Mutating a minibinder against a lipocalin-like protein

The target is a lipocalin-like domain-containing protein from Burkholderiales, and the sequence shown may be just one domain of it. The site spans a largely hydrophobic helix, neighbouring strands and several loops, and the binder is a helical protein of 64 residues. All structures and outcomes here are computed predictions, untested by experiment.

Target sequence: MLMMAFASSANADQNLLGQWKSDSDISMRFNTERAKLDSKTALFLSQVMGHMTLTFTADAMTSELPDLETRTQEGRKRPLTGFRETHPYCVLGVASDSVAVKTVAAVTGRDTIIVYNFIGPDMLWVYAGGEDNSQSLHLREYYVRVKDVPQPETPKSAQP

Starting binder: MSIRDLTPEQLARLRRLVEEIKDFLPGRAARKADESPDAVIEYLLERGYDLDGPYHFLAAADDD

The predicted pose of the binder on its target:
């Protein structure tokens, strides 16, 4: 009786599902106003934020960054090799407007925790930098939901 | 963790990333990059950073 009516559980984790695109303008406005960025760091981030895509299904998350070309302060071109990585994830906790997720860092193999922070149903942000013991740098990357669903005929609400 | 805990594939991936971003590194990380890509990687691993994305090393940038 109750099992098929799964309208339940997780408000914020249901909101996570779907596809999200990084937004350079929103992210860099926050970062230049709040984070301690030197000019080289800001130049790099301004060229990379805006390009990442996140996709969440019920059991996996995919991060995709295209191959990019960056420019140094002197105008030199540098490649940045993109990636597409898919990992299982586990929801650790749900609050009214955030979801904490455990997954595995692809390069180091260590467990990592990511908190997705929602601003309404169509925007989220994550911390994009870490801290060290001598200085905190709290970068954010803002993502906007990708609204176009190219997949038409699968009424996915057809969760049985 | 140390650089010796990485597989060859992981290490090659990190070396490529360091070479691609080294002109954007600030502070001590920039000086480590002048020594070698492995010096940057070791420095960041000693500080406990997750090196999976192009941004995390920038948070380490910082104390001279």
């Amino acid at each position: 009786m109750l099992m098929m009516a799964f309208a339940s559980s997780a408000n914020a984790d249901q909101n996570l599902l779907g596809q999200w695109k990084s937004d350079s303008d929103i992210s860099m406005r926050f970062n230049t106003e709040r984070a301690k960025l030197d000019s080289k760091t800001a130049l790099f981030l301004s060229q990379v934020m805006g390009h990442m895509t996140l996709t969440f299904t019920a059991d996996a998350m995919t991060s995709e960054l295209p191959d990019l070309e960056t420019r140094t302060q002197e105008g030199r071109k540098r490649p940045l090799t993109g990636f597409r990585e898919t990992h299982p994830y586990c929801v650790l906790g749900v609050a009214s407007d955030s979801v904490a997720v455990k997954t595995v860092a692809a390069v180091t193999g260590r467990d990592t925790i990511i908190v997705y922070n929602f601003i309404g149903p169509d925007m989220l942000w994550v911390y994009a930098g870490g801290e060290d013991n001598s200085q905190s740098l709290h970068l954010r990357e803002y993502y906007v939901r990708v609204k176009d669903v190219p997949q038409p005929e699968t009424p996915k609400s057809a969760q049985p | 963790m140390s650089i010796r805990d990485l597989t060859p594939e992981q290490l090659a991936r990190l070396r490529r990333l360091v070479e691609e971003i080294k002109d954007f590194l600030p502070g001590r990380a920039a000086r480590k990059a002048d020594e070698s890509p492995d010096a940057v990687i070791e420095y960041l691993l000693e500080r406990g950073y997750d090196l999976d994305g192009p941004y995390h090393f920038l948070a380490a940038a910082d104390d001279d």

Mutations are always in the binder, and the residues they contact belong to the target. Each design is built on and compared with the reference, the best design so far, which is initially the starting binder.

1. Binder M1 rests on target T108, L25 hydrogen-bonds through its backbone to K40, R47 forms a salt bridge with D132, and A59 lies against G129. True or false: M1Y, L25Q, R47H and A59S would boost predicted affinity. Result: False; predicted affinity goes down. The binder adopts a different pose, with Y1 lacking a steady partner, Q25 bonding backbone to backbone with target L92, H47 grazing D111 to I113, and S59 meeting F44. Losing the salt bridge may contribute, but the shift obscures individual effects.

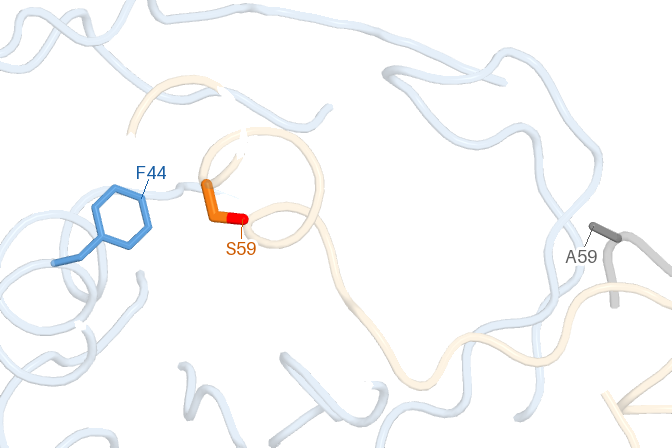
A59S near target F44, with the old binder laid onto the new pose; close-ups show old side chains gray, new ones orange and target residues blue. Throughout, dashed lines are the polar contacts of just the one model drawn; the text counts only contacts that most of the models share.

2. Binder D52 sits against target A105 and A106 and hydrogen-bonds to the backbone of A106 and V107, while H56 touches G129. Is the D52S, H56E variant a stronger predicted binder than the reference? Result: Yes, stronger in the model, and it becomes the reference. S52 only brushes the same loop, and E56 grazes target A128 and G130. However, binder D50 now meets A105, and the Y49 backbone bonds to R110. A small, neutral serine may let the binder's loop settle better, though neither mutation is tested alone.

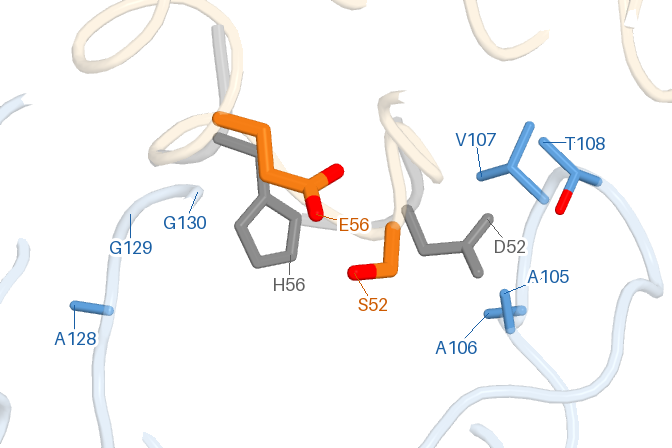
D52S and H56E with target A105 to T108 and A128 to G130.

3. Binder Q10 touches target V107 and bonds to its backbone, D23 contacts T72 and pairs with R76 and R78, L58 lies on T41, F44 and L45, and D62 grazes Q135. True or false: Q10K, D23E, L58F and D62Q would favor predicted binding. Result: True, and all four are carried into the new reference. K10 bonds to the target's A106 backbone, E23 keeps the arginine pairings, and F58 covers T41 and F44. Q62 hydrogen-bonds to D38 and T41 and touches L137, while binder D50 and S52 gain bonds to T108 and the A106 backbone, respectively. A neutral amide plausibly suits acidic D38 better than aspartate does, but the credit is shared.

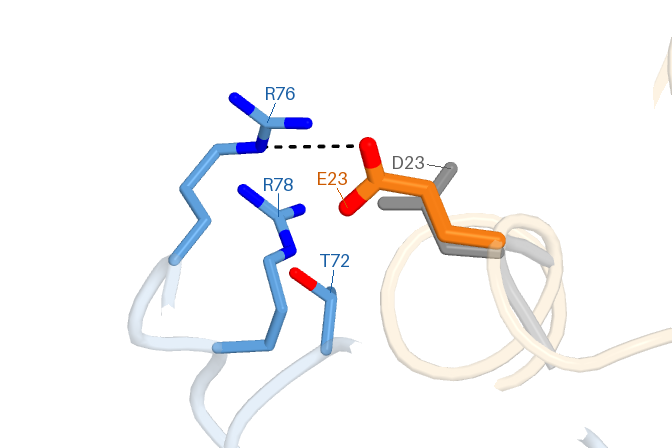
D23E beside target T72, R76 and R78.

4. Binder K10 holds target A106 and V107, R13 pairs with E85, L25 bonds to K40, and the binder's own L45 skims T108. Do K10F, R13N, L25N and L45P reduce predicted affinity? Result: Yes, sharply. The model finds no convincing placement for the binder. Asparagine cannot form the salt bridge, and proline probably disrupts the binder's third helix.

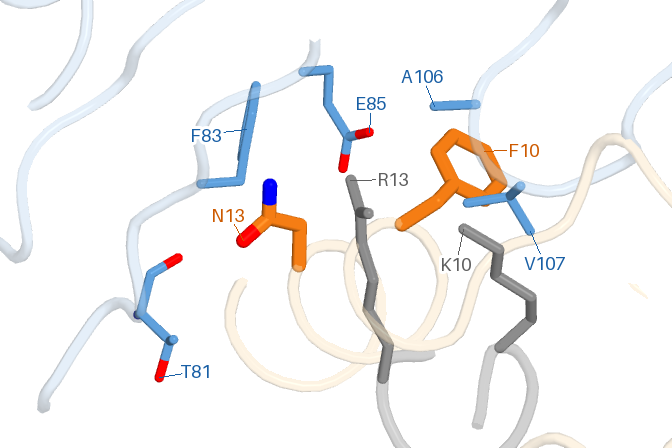
R13N and K10F laid onto the earlier pose, near target E85, A106 and V107.

5. Binder E23 engages target T72, R76 and R78, and F58 covers T41 and F44. Do E23D and F58P tend to improve or spoil predicted binding? Result: They spoil it badly in the model. D23 keeps T72 and R78 but loses R76, P58 retains only F44, and binder D50 loses a salt bridge with R110. Aspartate served at 23 in earlier references, so proline in the binder's fourth helix is the likelier cause.

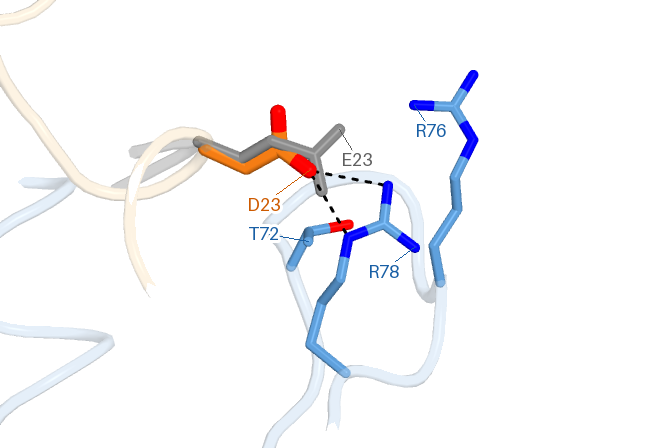
E23D beside target T72, R76 and R78.

6. With binder E23 paired to target R76 and R78 and F58 on T41 and F44, explain briefly how E23K and F58Y change predicted binding. Result: They greatly erode it. K23 merely rests against R78, whereas Y58 keeps the phenylalanine's partners. Binder D50 also loses its links to T108, R110 and T112. A positive charge beside the target's arginines is probably unfavorable, although the added hydroxyl may matter too.

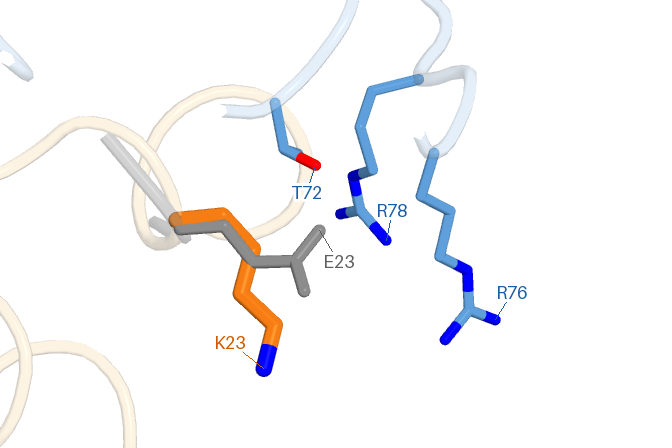
E23K with target T72, R76 and R78.

7. Binder R13 pairs with target E85, I21 touches F44, and F24 nestles among L43, F44 and T70 to T72. Y55 contacts L45, V48, M49 and A128 and hydrogen-bonds to E141. True or false: R13K, I21V, F24H and Y55V would raise predicted affinity. Result: False; it falls. K13 and V21 keep their partners, and H24 bonds to T70 but leaves L43. V55 reaches only target L45 and M49. Smaller or more polar side chains likely cover this hydrophobic surface less well.

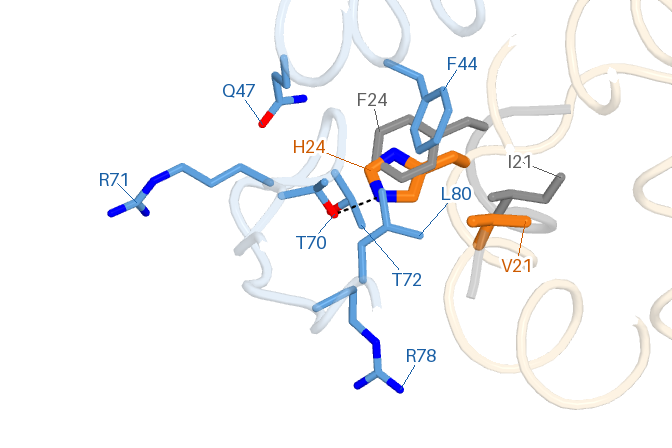
F24H and I21V near target F44, T70, R71 and T72.

8. Binder R13 pairs with target E85, F24 lies between F44 and the T70 strand, P26 touches D38, and Y49 touches N133. Is the R13V, F24L, P26N, Y49N variant expected to bind more strongly than the reference? Result: No, it is predicted to be far weaker, with no reliable pose. Removing a charge, two aromatic rings and a loop-stiffening proline leaves several possible causes.

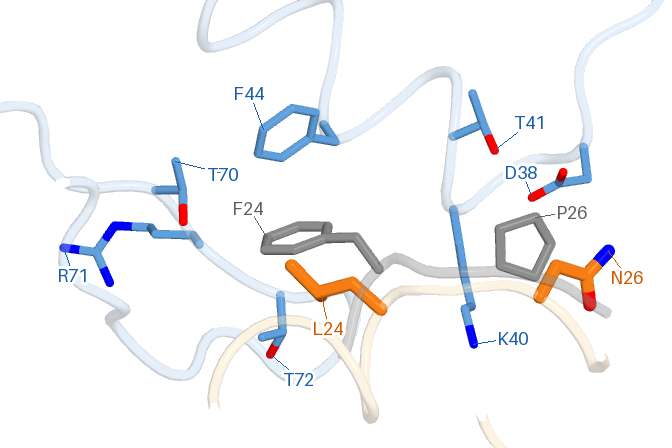
F24L and P26N laid onto the earlier pose, near target D38, F44 and T70 to T72.

9. Binder R13 meets target E85, I21 and F24 share F44, and Q62 bonds to D38 and T41. True or false: R13P, I21P, F24L and Q62E would favor predicted binding. Result: False; they strongly disfavor it, and the model cannot place the binder with confidence. The prolines probably break the binder's first helix, and E62 would bring a negative charge toward target D38.

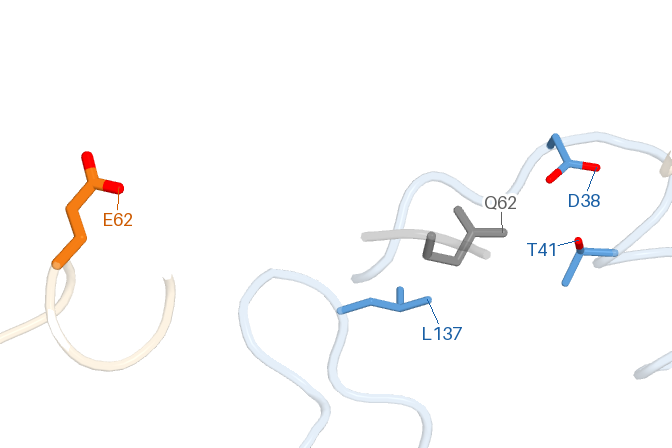
Q62E laid onto the earlier pose, with target D38, T41 and L137.

10. Binder R16 rests on target T81, I21 on F44 and Y49 on N133, while Y55 joins hydrophobic packing to a bond with E141. Do R16I, I21V, Y49W and Y55F lower predicted affinity? Result: Yes, by a large margin. I16 hardly reaches T81, V21 stays on F44, and W49 moves to G129. F55 keeps the hydrophobic partners and adds F44, but loses E141, and binder D50 parts from R110. The tyrosine hydroxyl may matter, though it is not isolated here.

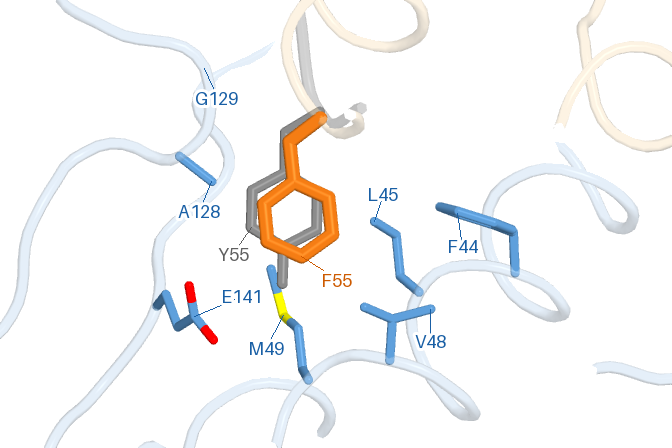
Y55F among target F44, L45, V48, M49, A128 and E141.

11. Binder E23 pairs with target R76 and R78, and F24 contacts L43, F44 and T70 to T72. Would you expect E23M and F24L to improve or spoil binding? Result: They seem to do neither in the prediction, and the reference stays. M23 lies along T72, R76 and R78 and bonds through its backbone to K40, while L24 contacts F44, T72 and R78. New packing may offset the lost salt bridges and ring, so neither is indispensable in this combination.

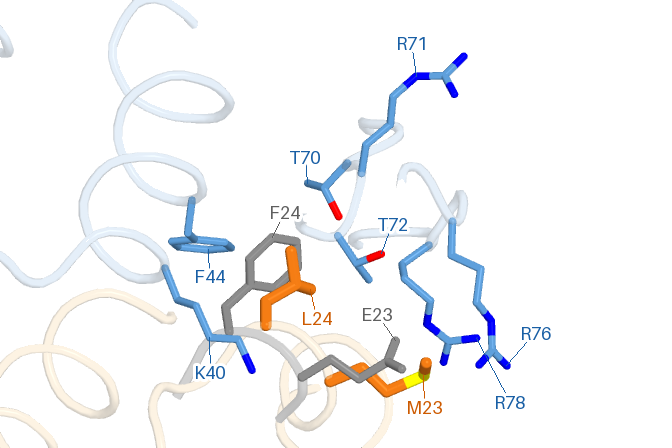
F24L and E23M with target K40, F44, T72, R76 and R78.

12. Binder R13 forms a salt bridge with target E85, and P26 leans on D38. How do R13I and P26I change predicted binding? Result: They erode it severely, leaving no dependable pose. Every design so far with an uncharged residue at 13 shares this fate, whereas the lysine design keeps the bridge and a pose. That suggests the charge matters, although other mutations always accompany its loss.

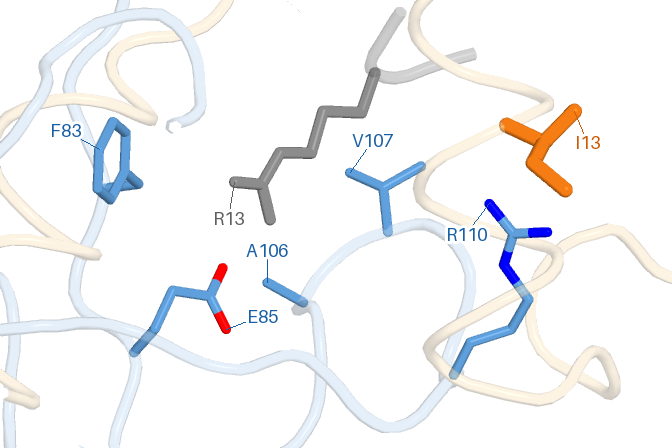
R13I laid onto the earlier pose, near target F83, E85 and V107.

13. Binder F24 contacts target L43, F44 and T70 to T72, and R47 grazes N133. True or false: F24L and R47W would boost predicted affinity. Result: False; it drops steeply. L24 touches K40, F44 and R78 but leaves T70 to T72, binder E23 also loses T72, and W47 finds no lasting partner. Since F24L is tolerated in design 11, either tryptophan is costly or leucine needs M23 beside it.

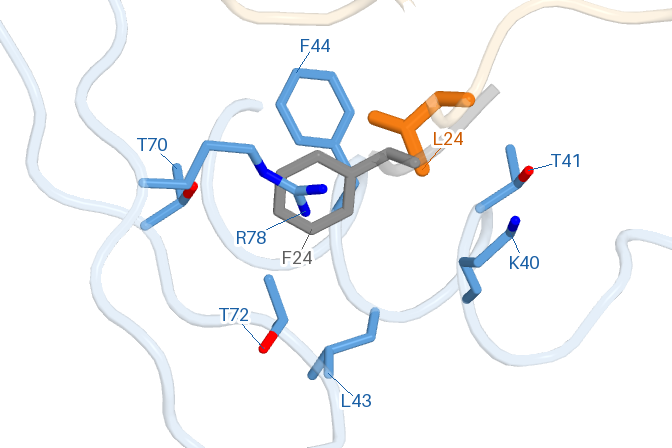
F24L near target K40, F44, T70, T72 and R78.

14. Binder K10 holds target A106 and V107, R16 touches T81, and F58 covers T41 and F44. E20 lies along P79 to T81, bonding to the backbone and side chain of T81. Is the K10H, R16K, E20R, F58I variant a stronger predicted binder? Result: No, much weaker in the model. H10 shifts to T108, K16 has no steady partner, and I58 keeps T41 and F44. R20 retains P79 and the T81 side chain but loses L80 and the backbone bond, plausibly because arginine cannot accept hydrogen bonds as glutamate does.

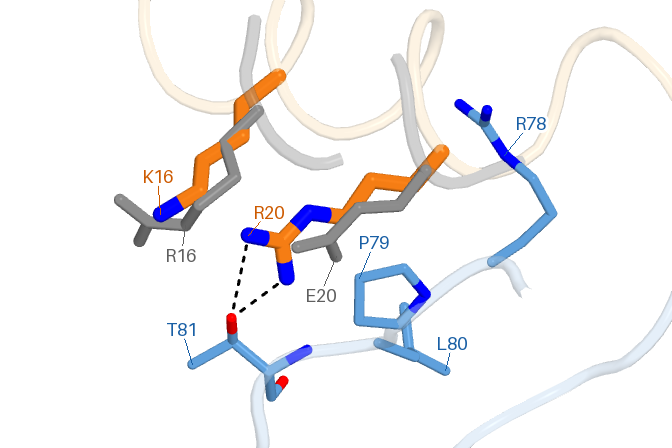
E20R and R16K along target R78 to T81.

15. Binder E20 bonds to target T81, E23 pairs with R76 and R78, F24 touches F44, and L51 skims V107. True or false: E20K, E23Q, F24L and L51E would favor predicted binding. Result: False; they heavily disfavor it, and no credible pose emerges. Stripping both acids from the helix facing the target's arginines is a possible reason.

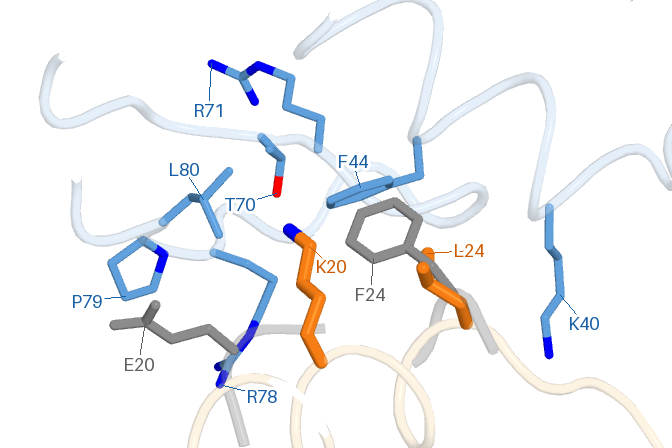
F24L and E20K laid onto the earlier pose, near target F44 and R78 to L80.

16. Binder M1 touches target T108, K10 and L14 meet V107, K10 also bonds to A106, and the L25 backbone bonds to K40. Do M1N, K10M, L14E and L25V reduce predicted affinity? Result: Yes, greatly, and the binder's position becomes uncertain. E14 would place a charge against hydrophobic V107, and M10 cannot make lysine's side-chain hydrogen bond; either could contribute.

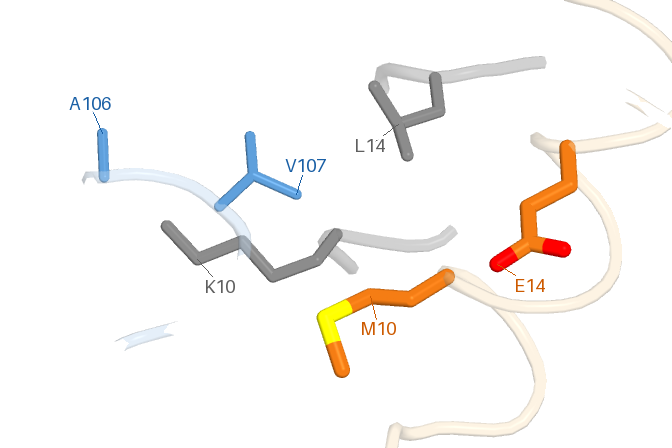
L14E and K10M laid onto the earlier pose, beside target A106 and V107.

17. Binder L14 touches target V107, E23 pairs with R76 and R78, E56 rests on G129, and F58 covers T41 and F44. Do L14V, E23Q, E56A and F58I tend to improve or spoil predicted binding? Result: They tend to spoil it. V14 and I58 keep their partners, Q23 trades salt bridges for a hydrogen bond to R78, and A56 loses steady contact. Binder D50 gains a bond to the V107 backbone but releases R110 and T112. Weaker charge pairing without compensating packing may explain the decline.

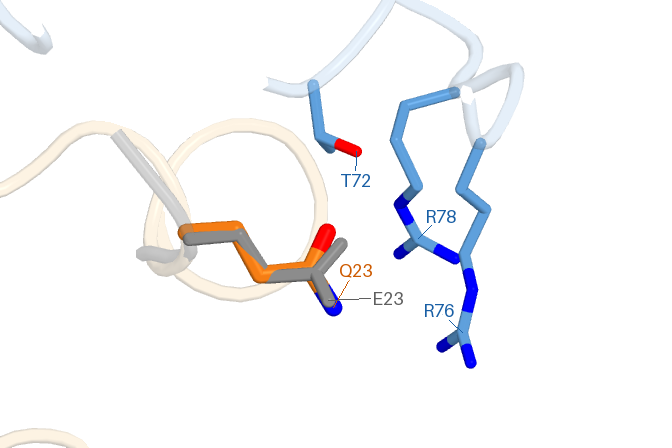
E23Q beside target T72, R76 and R78.

The best overall is design 3, predicted to bind far better than the starting binder. It carries Q10K, D23E, D52S, H56E, L58F and D62Q.

Final binder: MSIRDLTPEKLARLRRLVEEIKEFLPGRAARKADESPDAVIEYLLERGYDLSGPYEFFAAAQDD

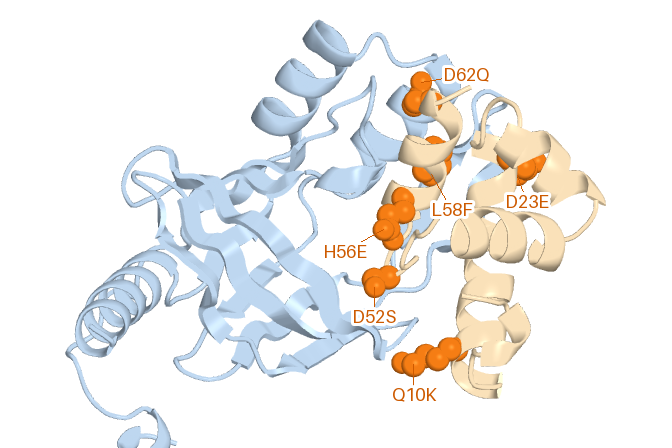
The final complex, with the target pale blue, the binder pale orange and side chains that differ from the start as orange spheres.

The predictions favor a hydrophobic core on the target's helix: binder I21, F24, P54 and F58 around F44, and Y55 on L45, V48 and M49, with its hydroxyl reaching E141. Around that core they favor a positive residue at binder position 13 for target E85, glutamate at 20 for T81, and an acid at 23 for R76 and R78, although methionine there does about as well when paired with L24. The target's A105 to T112 stretch suits binder K10, hydrophobic L14, small S52 and acidic D50, whose bonds weaken in several poorer designs. A neutral amide at 62 suits target D38 and T41.

Since mutations always come in groups, these preferences are inferences. The predictions argue against prolines introduced into the binder's helices, positive charges at 20 or 23, an uncharged residue at 13, an acid at 14, and a smaller or hydroxyl-free side chain at 55.